Side-chain replacements in a nanobody against an addiction module antitoxin

The target was an addiction module antitoxin from the Bacteroidota/Chlorobiota group.

Target sequence: MSYTVIIVKSAKKQIIKLPAFAIKEIFKKLIELETTPFPHGYKKLSGFENLYRVRVGQYRIIYYVDNNILIITVVKIGHRKDVYRL

Starting nanobody, numbered sequentially rather than by an antibody scheme: QVQLQESGGGLVQPGGSLRLSCAASGFTVGDSVMSWVRQAPGEGREWVSTISRGDGPTYYADSVKGRFTIARDNVKNTLYLLMDSLKSDDTAVYYCARLSLDPILRIYWGQGTQVTVSS

Folding the sequences together gives this model.
Amino acid sequence: MSYTVIIVKSAKKQIIKLPAFAIKEIFKKLIELETTPFPHGYKKLSGFENLYRVRVGQYRIIYYVDNNILIITVVKIGHRKDVYRL
Amino acid sequence: QVQLQESGGGLVQPGGSLRLSCAASGFTVGDSVMSWVRQAPGEGREWVSTISRGDGPTYYADSVKGRFTIARDNVKNTLYLLMDSLKSDDTAVYYCARLSLDPILRIYWGQGTQVTVSS
Repeated sequence: MSYTVIIVKSAKKQIIKLPAFAIKEIFKKLIELETTPFPHGYKKLSGFENLYRVRVGQYRIIYYVDNNILIITVVKIGHRKDVYRL
Repeated sequence: QVQLQESGGGLVQPGGSLRLSCAASGFTVGDSVMSWVRQAPGEGREWVSTISRGDGPTYYADSVKGRFTIARDNVKNTLYLLMDSLKSDDTAVYYCARLSLDPILRIYWGQGTQVTVSS
């Protein structure tokens, strides 16, 4: 079963600032998420329904999973030190 | 509308060469981060190569490094994968993928082209 990954505007702004190597690694992880929404090393974020994060080197991808319509929404991408700030 | 169409697959002997093409429309290949991804029968998708936007670097999976070359032609708006020294393990459907950064950020996929390396 395959998901469609979409990325909100604020996460887009975060990706375009990253070095090319990081963007490549994130692209690889997003490809993986489309078939494996809970890959090795994922974590469910406490206090939120269907909100998760995965690691990509020093970066984190925070995403929402909708199993009814098979959509993964990436809501934030950032360095591990900054990604949890609102 | 964004479209990606792969071609150039086929049957080839081990040690042979192929050039895959991914003709793009609805966006400019030079402005996009693009990848080749392959899937063998009964296997998951395997990342093969990524080309950065503009003059940025290219990246390869260890399994293809030194044998495959990702390139693009901005005049023809086409992404390429040049495959040399092909092995039976390279048998797969090869997909072109685009990480869209504008106007909508998502992954766009082509239909795939079959590469079969058969002794």

All structures and binding outcomes described here were computed predictions, and none was tested by experiment.

The first candidate carried Y59→E in the nanobody's CDR2, and predicted binding was greatly reduced. Y59 had lain against target A20, F21 and K24 and hydrogen-bonded to the F21 backbone. With glutamate, the complex could not be modelled reliably. Although an acid might seem a good partner for lysine, this helical patch probably needed the broad ring and reach of tyrosine. The starting design remained the reference, the best design so far and the basis for the next candidate.

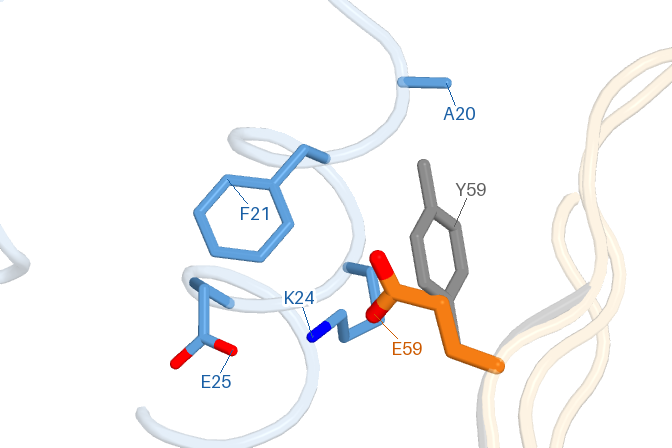
Y59→E laid onto the reference pose, with the old side chain gray, the new one orange, and target A20, F21, K24 and E25 blue. These views use one predicted model apiece and draw its polar contacts as dashes; the text goes by what most predictions agree on, which may be fewer bonds.

With P103→Y in CDR3, the modelled interface improved. Proline had only grazed target K12, and tyrosine made no lasting contact, while the neighboring nanobody residue D102 lost its salt bridge to K12. The contacts did not explain the gain, though removing proline may have freed the loop backbone. This candidate became the reference.

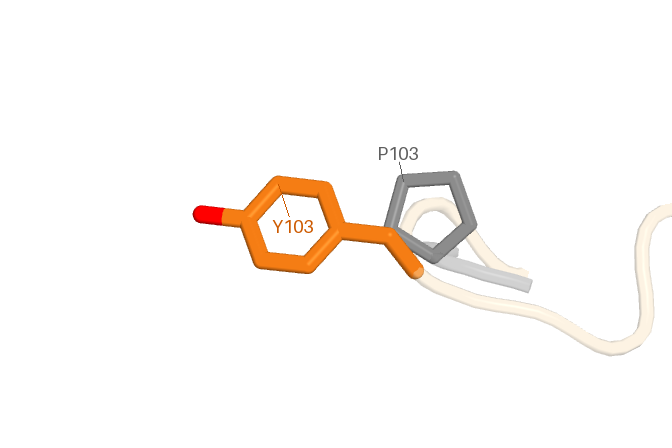
P103→Y, with no target residue close enough to be drawn.

Pairing S52→R in CDR2 with D102→I in CDR3 was predicted to destabilize the complex severely. S52 had lightly touched target A20, and D102 had formed a backbone hydrogen bond to target K12. No dependable binding arrangement emerged for the pair. Arginine may have crowded the target helix, or isoleucine may have disturbed the loop, but their effects could not be separated.

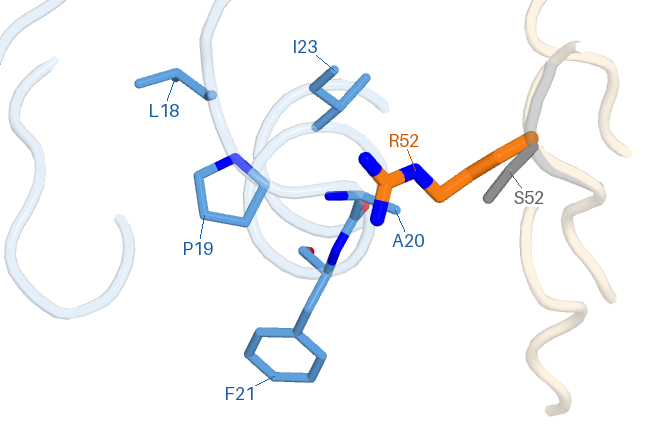
S52→R laid onto the reference pose, beside target L18, P19, A20, F21 and I23.

The next candidate introduced L99→T in CDR3, and the modelled interface deteriorated sharply. Leucine had rested against the ring of target F27, whereas the threonine variant had no convincing placement. A shorter, more polar side chain, branched close to the backbone, presumably could not reproduce leucine's fit on this hydrophobic surface.

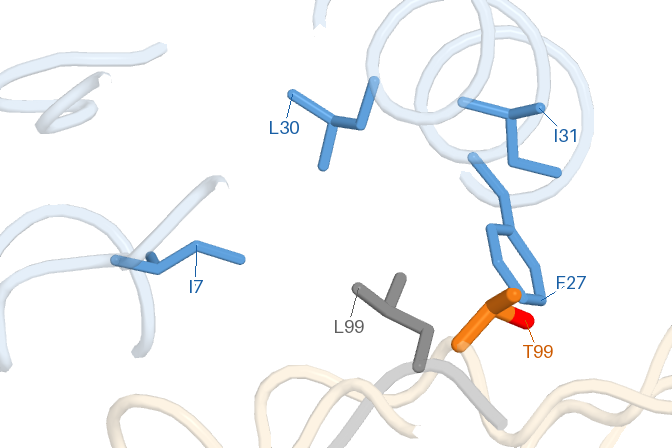
L99→T superimposed on the reference pose, with target I7, F27, L30 and I31.

In CDR1, S35→R greatly reduced predicted binding. S35 had also contacted target F27, and with arginine the nanobody's position became uncertain. The small serine probably occupied a tight space beside the ring, where a long, charged side chain would be hard to bury.

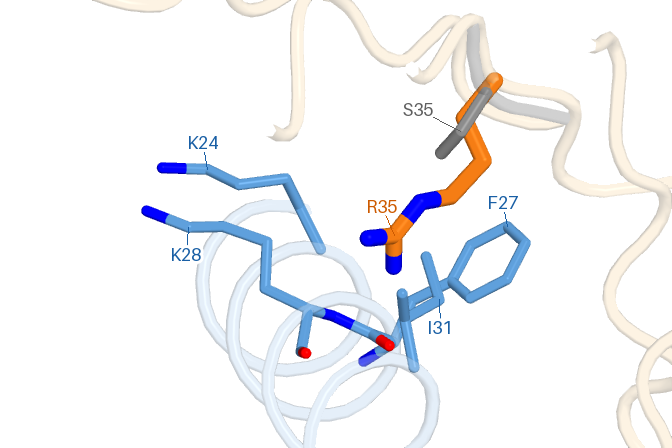
S35→R laid onto the reference pose, near target K24, F27, K28 and I31.

After L105→W in CDR3, predicted binding was essentially unchanged, and the reference kept its leucine. Both residues made a backbone-to-backbone hydrogen bond with target I7 and lay along target I7, V8, K9 and K12. The large indole reached no new partner, suggesting that the main-chain pairing with the target strand mattered more than side-chain size.

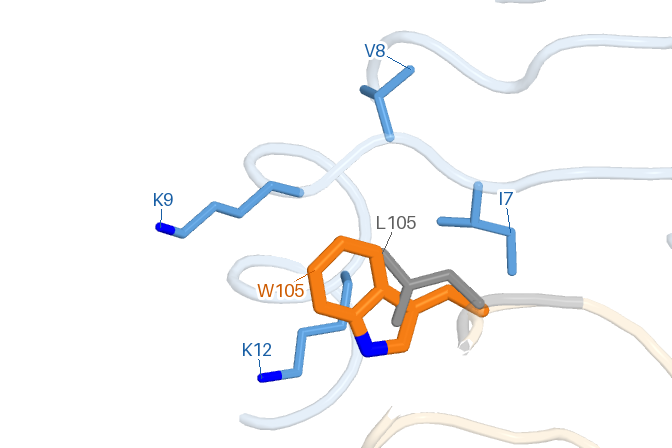
L105→W beside target I7, V8, K9 and K12.

The replacement L101→I, also in CDR3, was predicted to destabilize the complex. Isoleucine preserved the backbone hydrogen bond to target K12 and the contacts with target I15 and I16, and it added packing against K12. These contacts did not account for the decline. Moving the branch point nearer the backbone may have made the fit less comfortable.

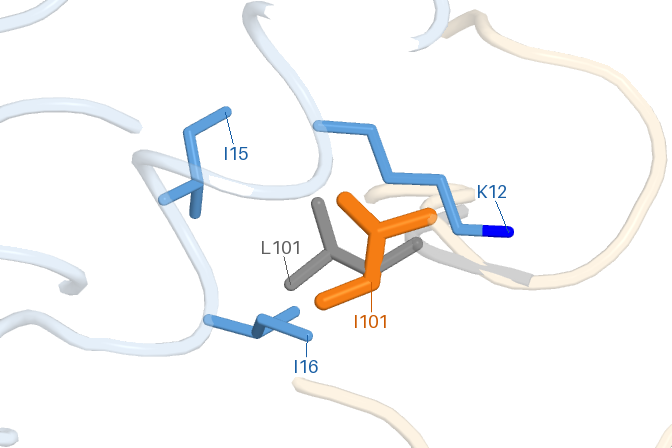
L101→I with target K12, I15 and I16.

When I104→D was made in the same loop, predicted binding improved. Neither residue touched the target consistently, but nanobody R45 gained a salt bridge to target E34. The benefit was probably indirect, perhaps because aspartate suited an exposed loop position better than a hydrophobic residue did. The reference now carried Y103 and D104.

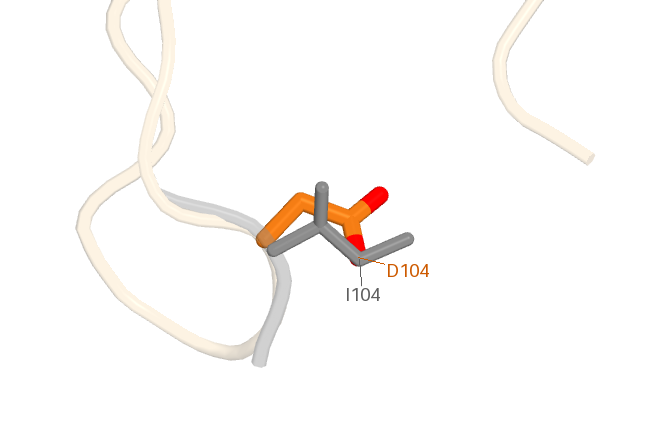
I104→D, with no target residue near enough to appear.

Another candidate combined S52→A with L99→F, and its modelled interface deteriorated greatly. Alanine, like serine, only brushed target A20. Phenylalanine kept leucine's contact with target F27 and also reached target I7, I15, I23, I26 and L30. However, nanobody V33 lost its contact with target I23, and nanobody R53 lost its hydrogen bond to the backbone of target I16. The ring may have wedged the surfaces out of register, although the alanine could have contributed too. A wider set of contacts at one position did not make a better interface.

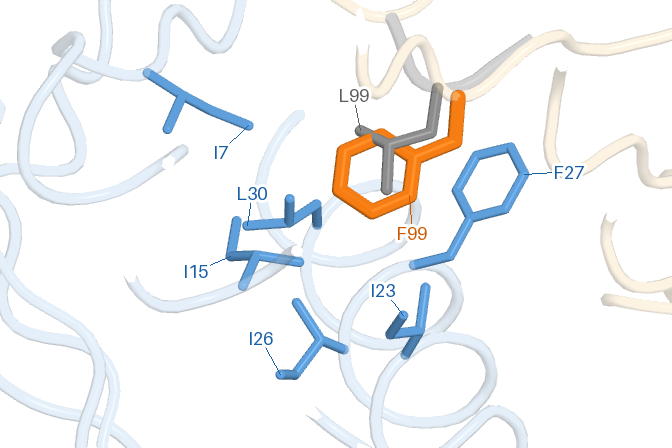
L99→F among target I7, I15, I23, I26, F27 and L30.

L105→F left predicted binding about the same and was not retained. Phenylalanine kept the main-chain bond to target I7 and the packing against I7 and K12. It also touched target K9, while nanobody D102 lost its backbone hydrogen bond to K12. As with tryptophan, an aromatic side chain here offered no net advantage.

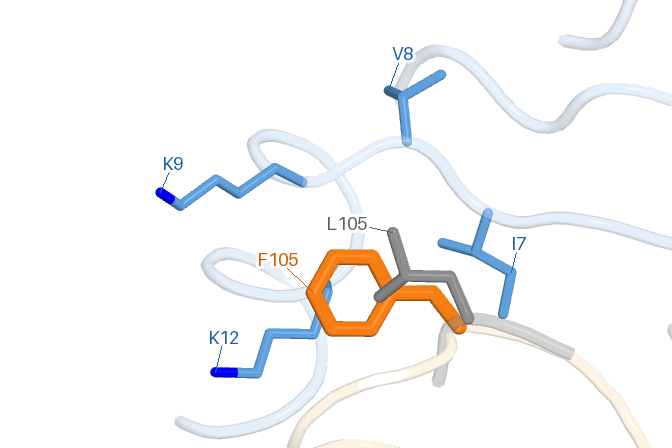
L105→F alongside target I7, V8, K9 and K12.

With V29→L in CDR1, the modelled interface was neither clearly better nor worse. Neither side chain engaged the target steadily, which probably explained the tolerance for this conservative replacement. A backbone hydrogen bond appeared between nanobody D104 and target K12 without evident benefit, and the reference stood.

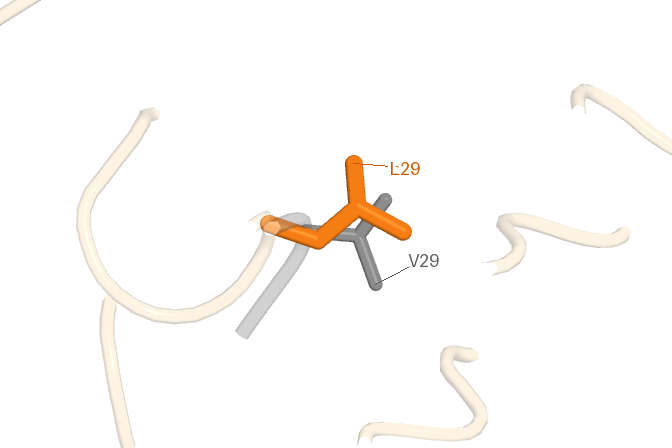
V29→L, with no target residue within drawing distance.

The candidate bearing S35→V was predicted to destabilize the complex strongly. Serine had sat against target F27, but valine yielded no trustworthy bound structure. A hydrophobic residue might have been expected to suit the ring. Taken with the arginine result, the outcome suggested that there was little spare room, or that the serine hydroxyl helped support the nanobody's local structure.

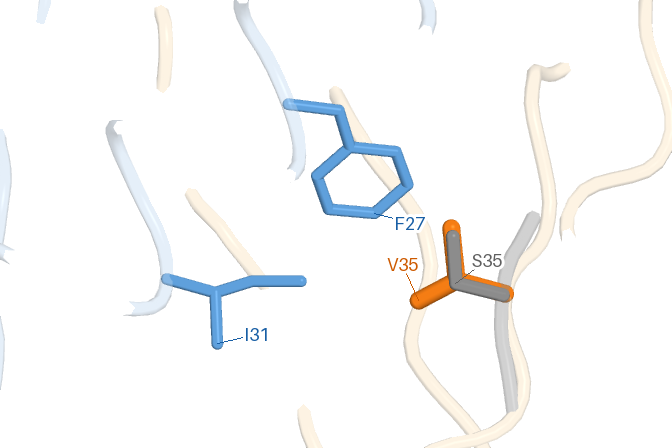
S35→V superimposed on the reference pose, with target F27 and I31.

Following L99→Q, predicted binding fell steeply. The leucine had contacted target F27, and the glutamine variant could not be placed with confidence. Glutamine is longer than threonine, so length alone seemed insufficient here. Its amide was probably costly to bury against a nonpolar surface.

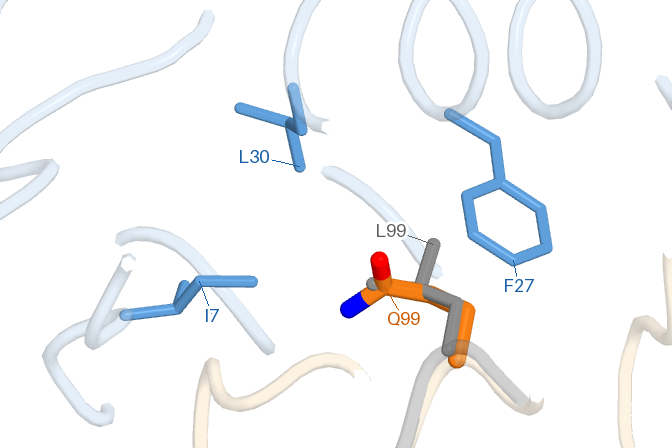
L99→Q laid onto the reference pose, near target I7, F27 and L30.

L99→W and I107→H were then tried together in CDR3, and the modelled interface deteriorated badly. Both original residues had met target F27, with I107 also covering target L30 and I31. No reliable complex was obtained for the pair. Tryptophan may have been too bulky and histidine too polar for this helix face, but neither could be blamed individually.

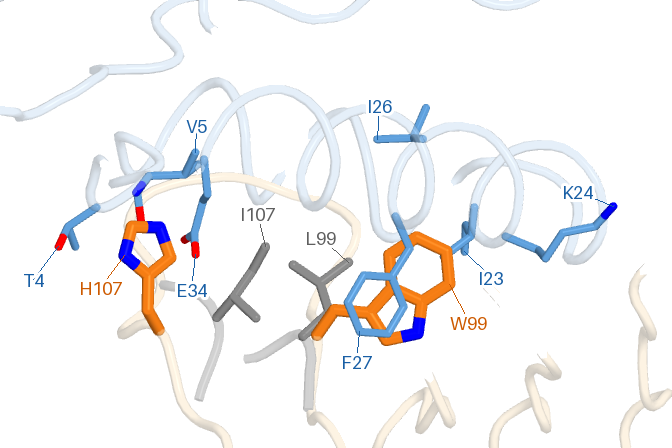
I107→H and L99→W laid onto the reference pose, with target T4, V5, I23, K24, I26, F27 and E34.

Combining R53→E in CDR2 with R106→Q in CDR3 reduced predicted binding by a wide margin. R53 had hydrogen-bonded to the backbone of target I16, whereas glutamate found no steady partner. R106 had only skimmed target T4 and V5, and glutamine settled against target I6. Arginine can donate a hydrogen bond to a backbone carbonyl and a carboxylate cannot, which made position 53 a plausible cause. It was not tested alone, however, and both replacements removed positive charge.

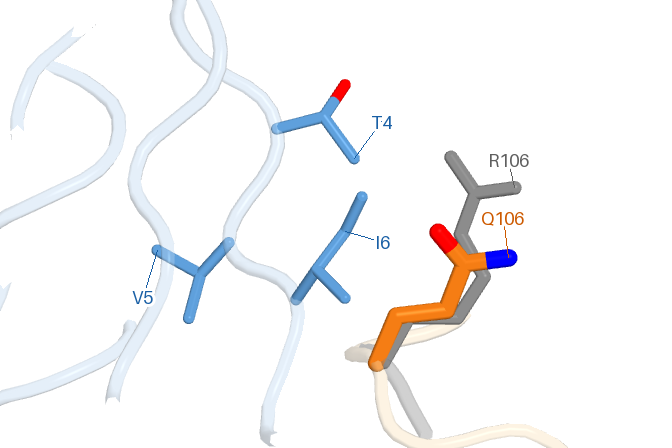
R106→Q beside target T4, V5 and I6.

The pair R98→G and L105→A, both in CDR3, was predicted to stabilize the complex. Position 98 remained in marginal contact with target F27, and A105 kept the main-chain bond to target I7 and the packing against I7 and K12. Nanobody V33 lost its contact with target I23, and nanobody R45 lost both its salt bridge to target E34 and its contact with T35. The contacts offered no clear reason for the gain, although smaller side chains may have let the loop settle more easily. Both replacements entered the reference, their separate contributions unknown.

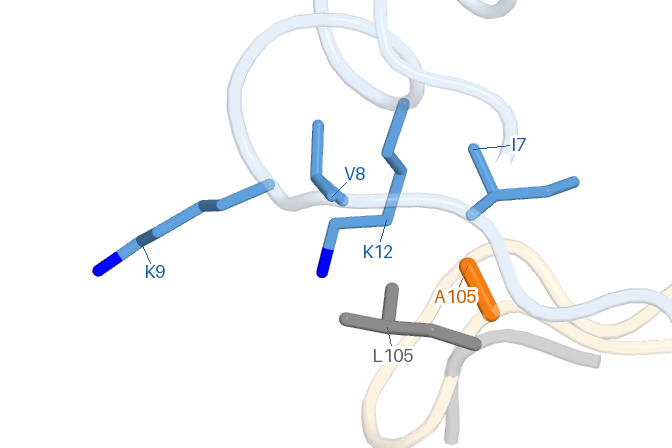
L105→A with target I7, V8, K9 and K12.

The best design overall carried R98→G, P103→Y, I104→D and L105→A. Its interface was modelled with confidence, and its predicted binding was greatly improved over that of the start.

Final nanobody: QVQLQESGGGLVQPGGSLRLSCAASGFTVGDSVMSWVRQAPGEGREWVSTISRGDGPTYYADSVKGRFTIARDNVKNTLYLLMDSLKSDDTAVYYCAGLSLDYDARIYWGQGTQVTVSS

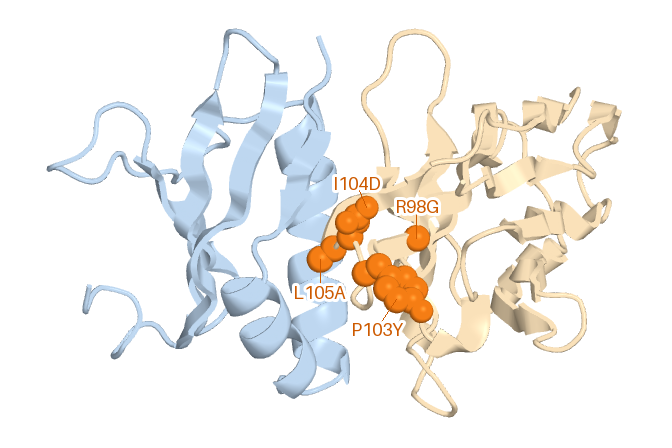
The whole final complex, with the target pale blue, the nanobody pale orange and the side chains that differ from the start shown as orange spheres.

The predictions favored a binder that closely fitted the hydrophobic helix face around target F27, L30 and I31. That meant medium-sized aliphatic residues at nanobody L99 and I107, with V33 and a small S35 also meeting F27. Aromatic residues flanked this center: nanobody Y59 on target A20, F21 and K24, W47 on target K24 and K28, and W109 on target I31 with a hydrogen bond to E34. Of these three, only Y59 was tested by replacement. Nanobody L101 covered target K12, I15 and I16, nanobody R53 bonded to the I16 backbone, and position 105 paired its backbone with target I7, whether its side chain was small or large.

The predictions disfavored larger residues at nanobody position 35, polar ones at 99, an acid at 59 and isoleucine at 101. Aromatics at 99 and charge reversal at 53 also looked unfavorable, though only in paired replacements. The predicted gains came from CDR3 positions that made little target contact or held on through the backbone, while the residues fitted around target F27 stayed as they were.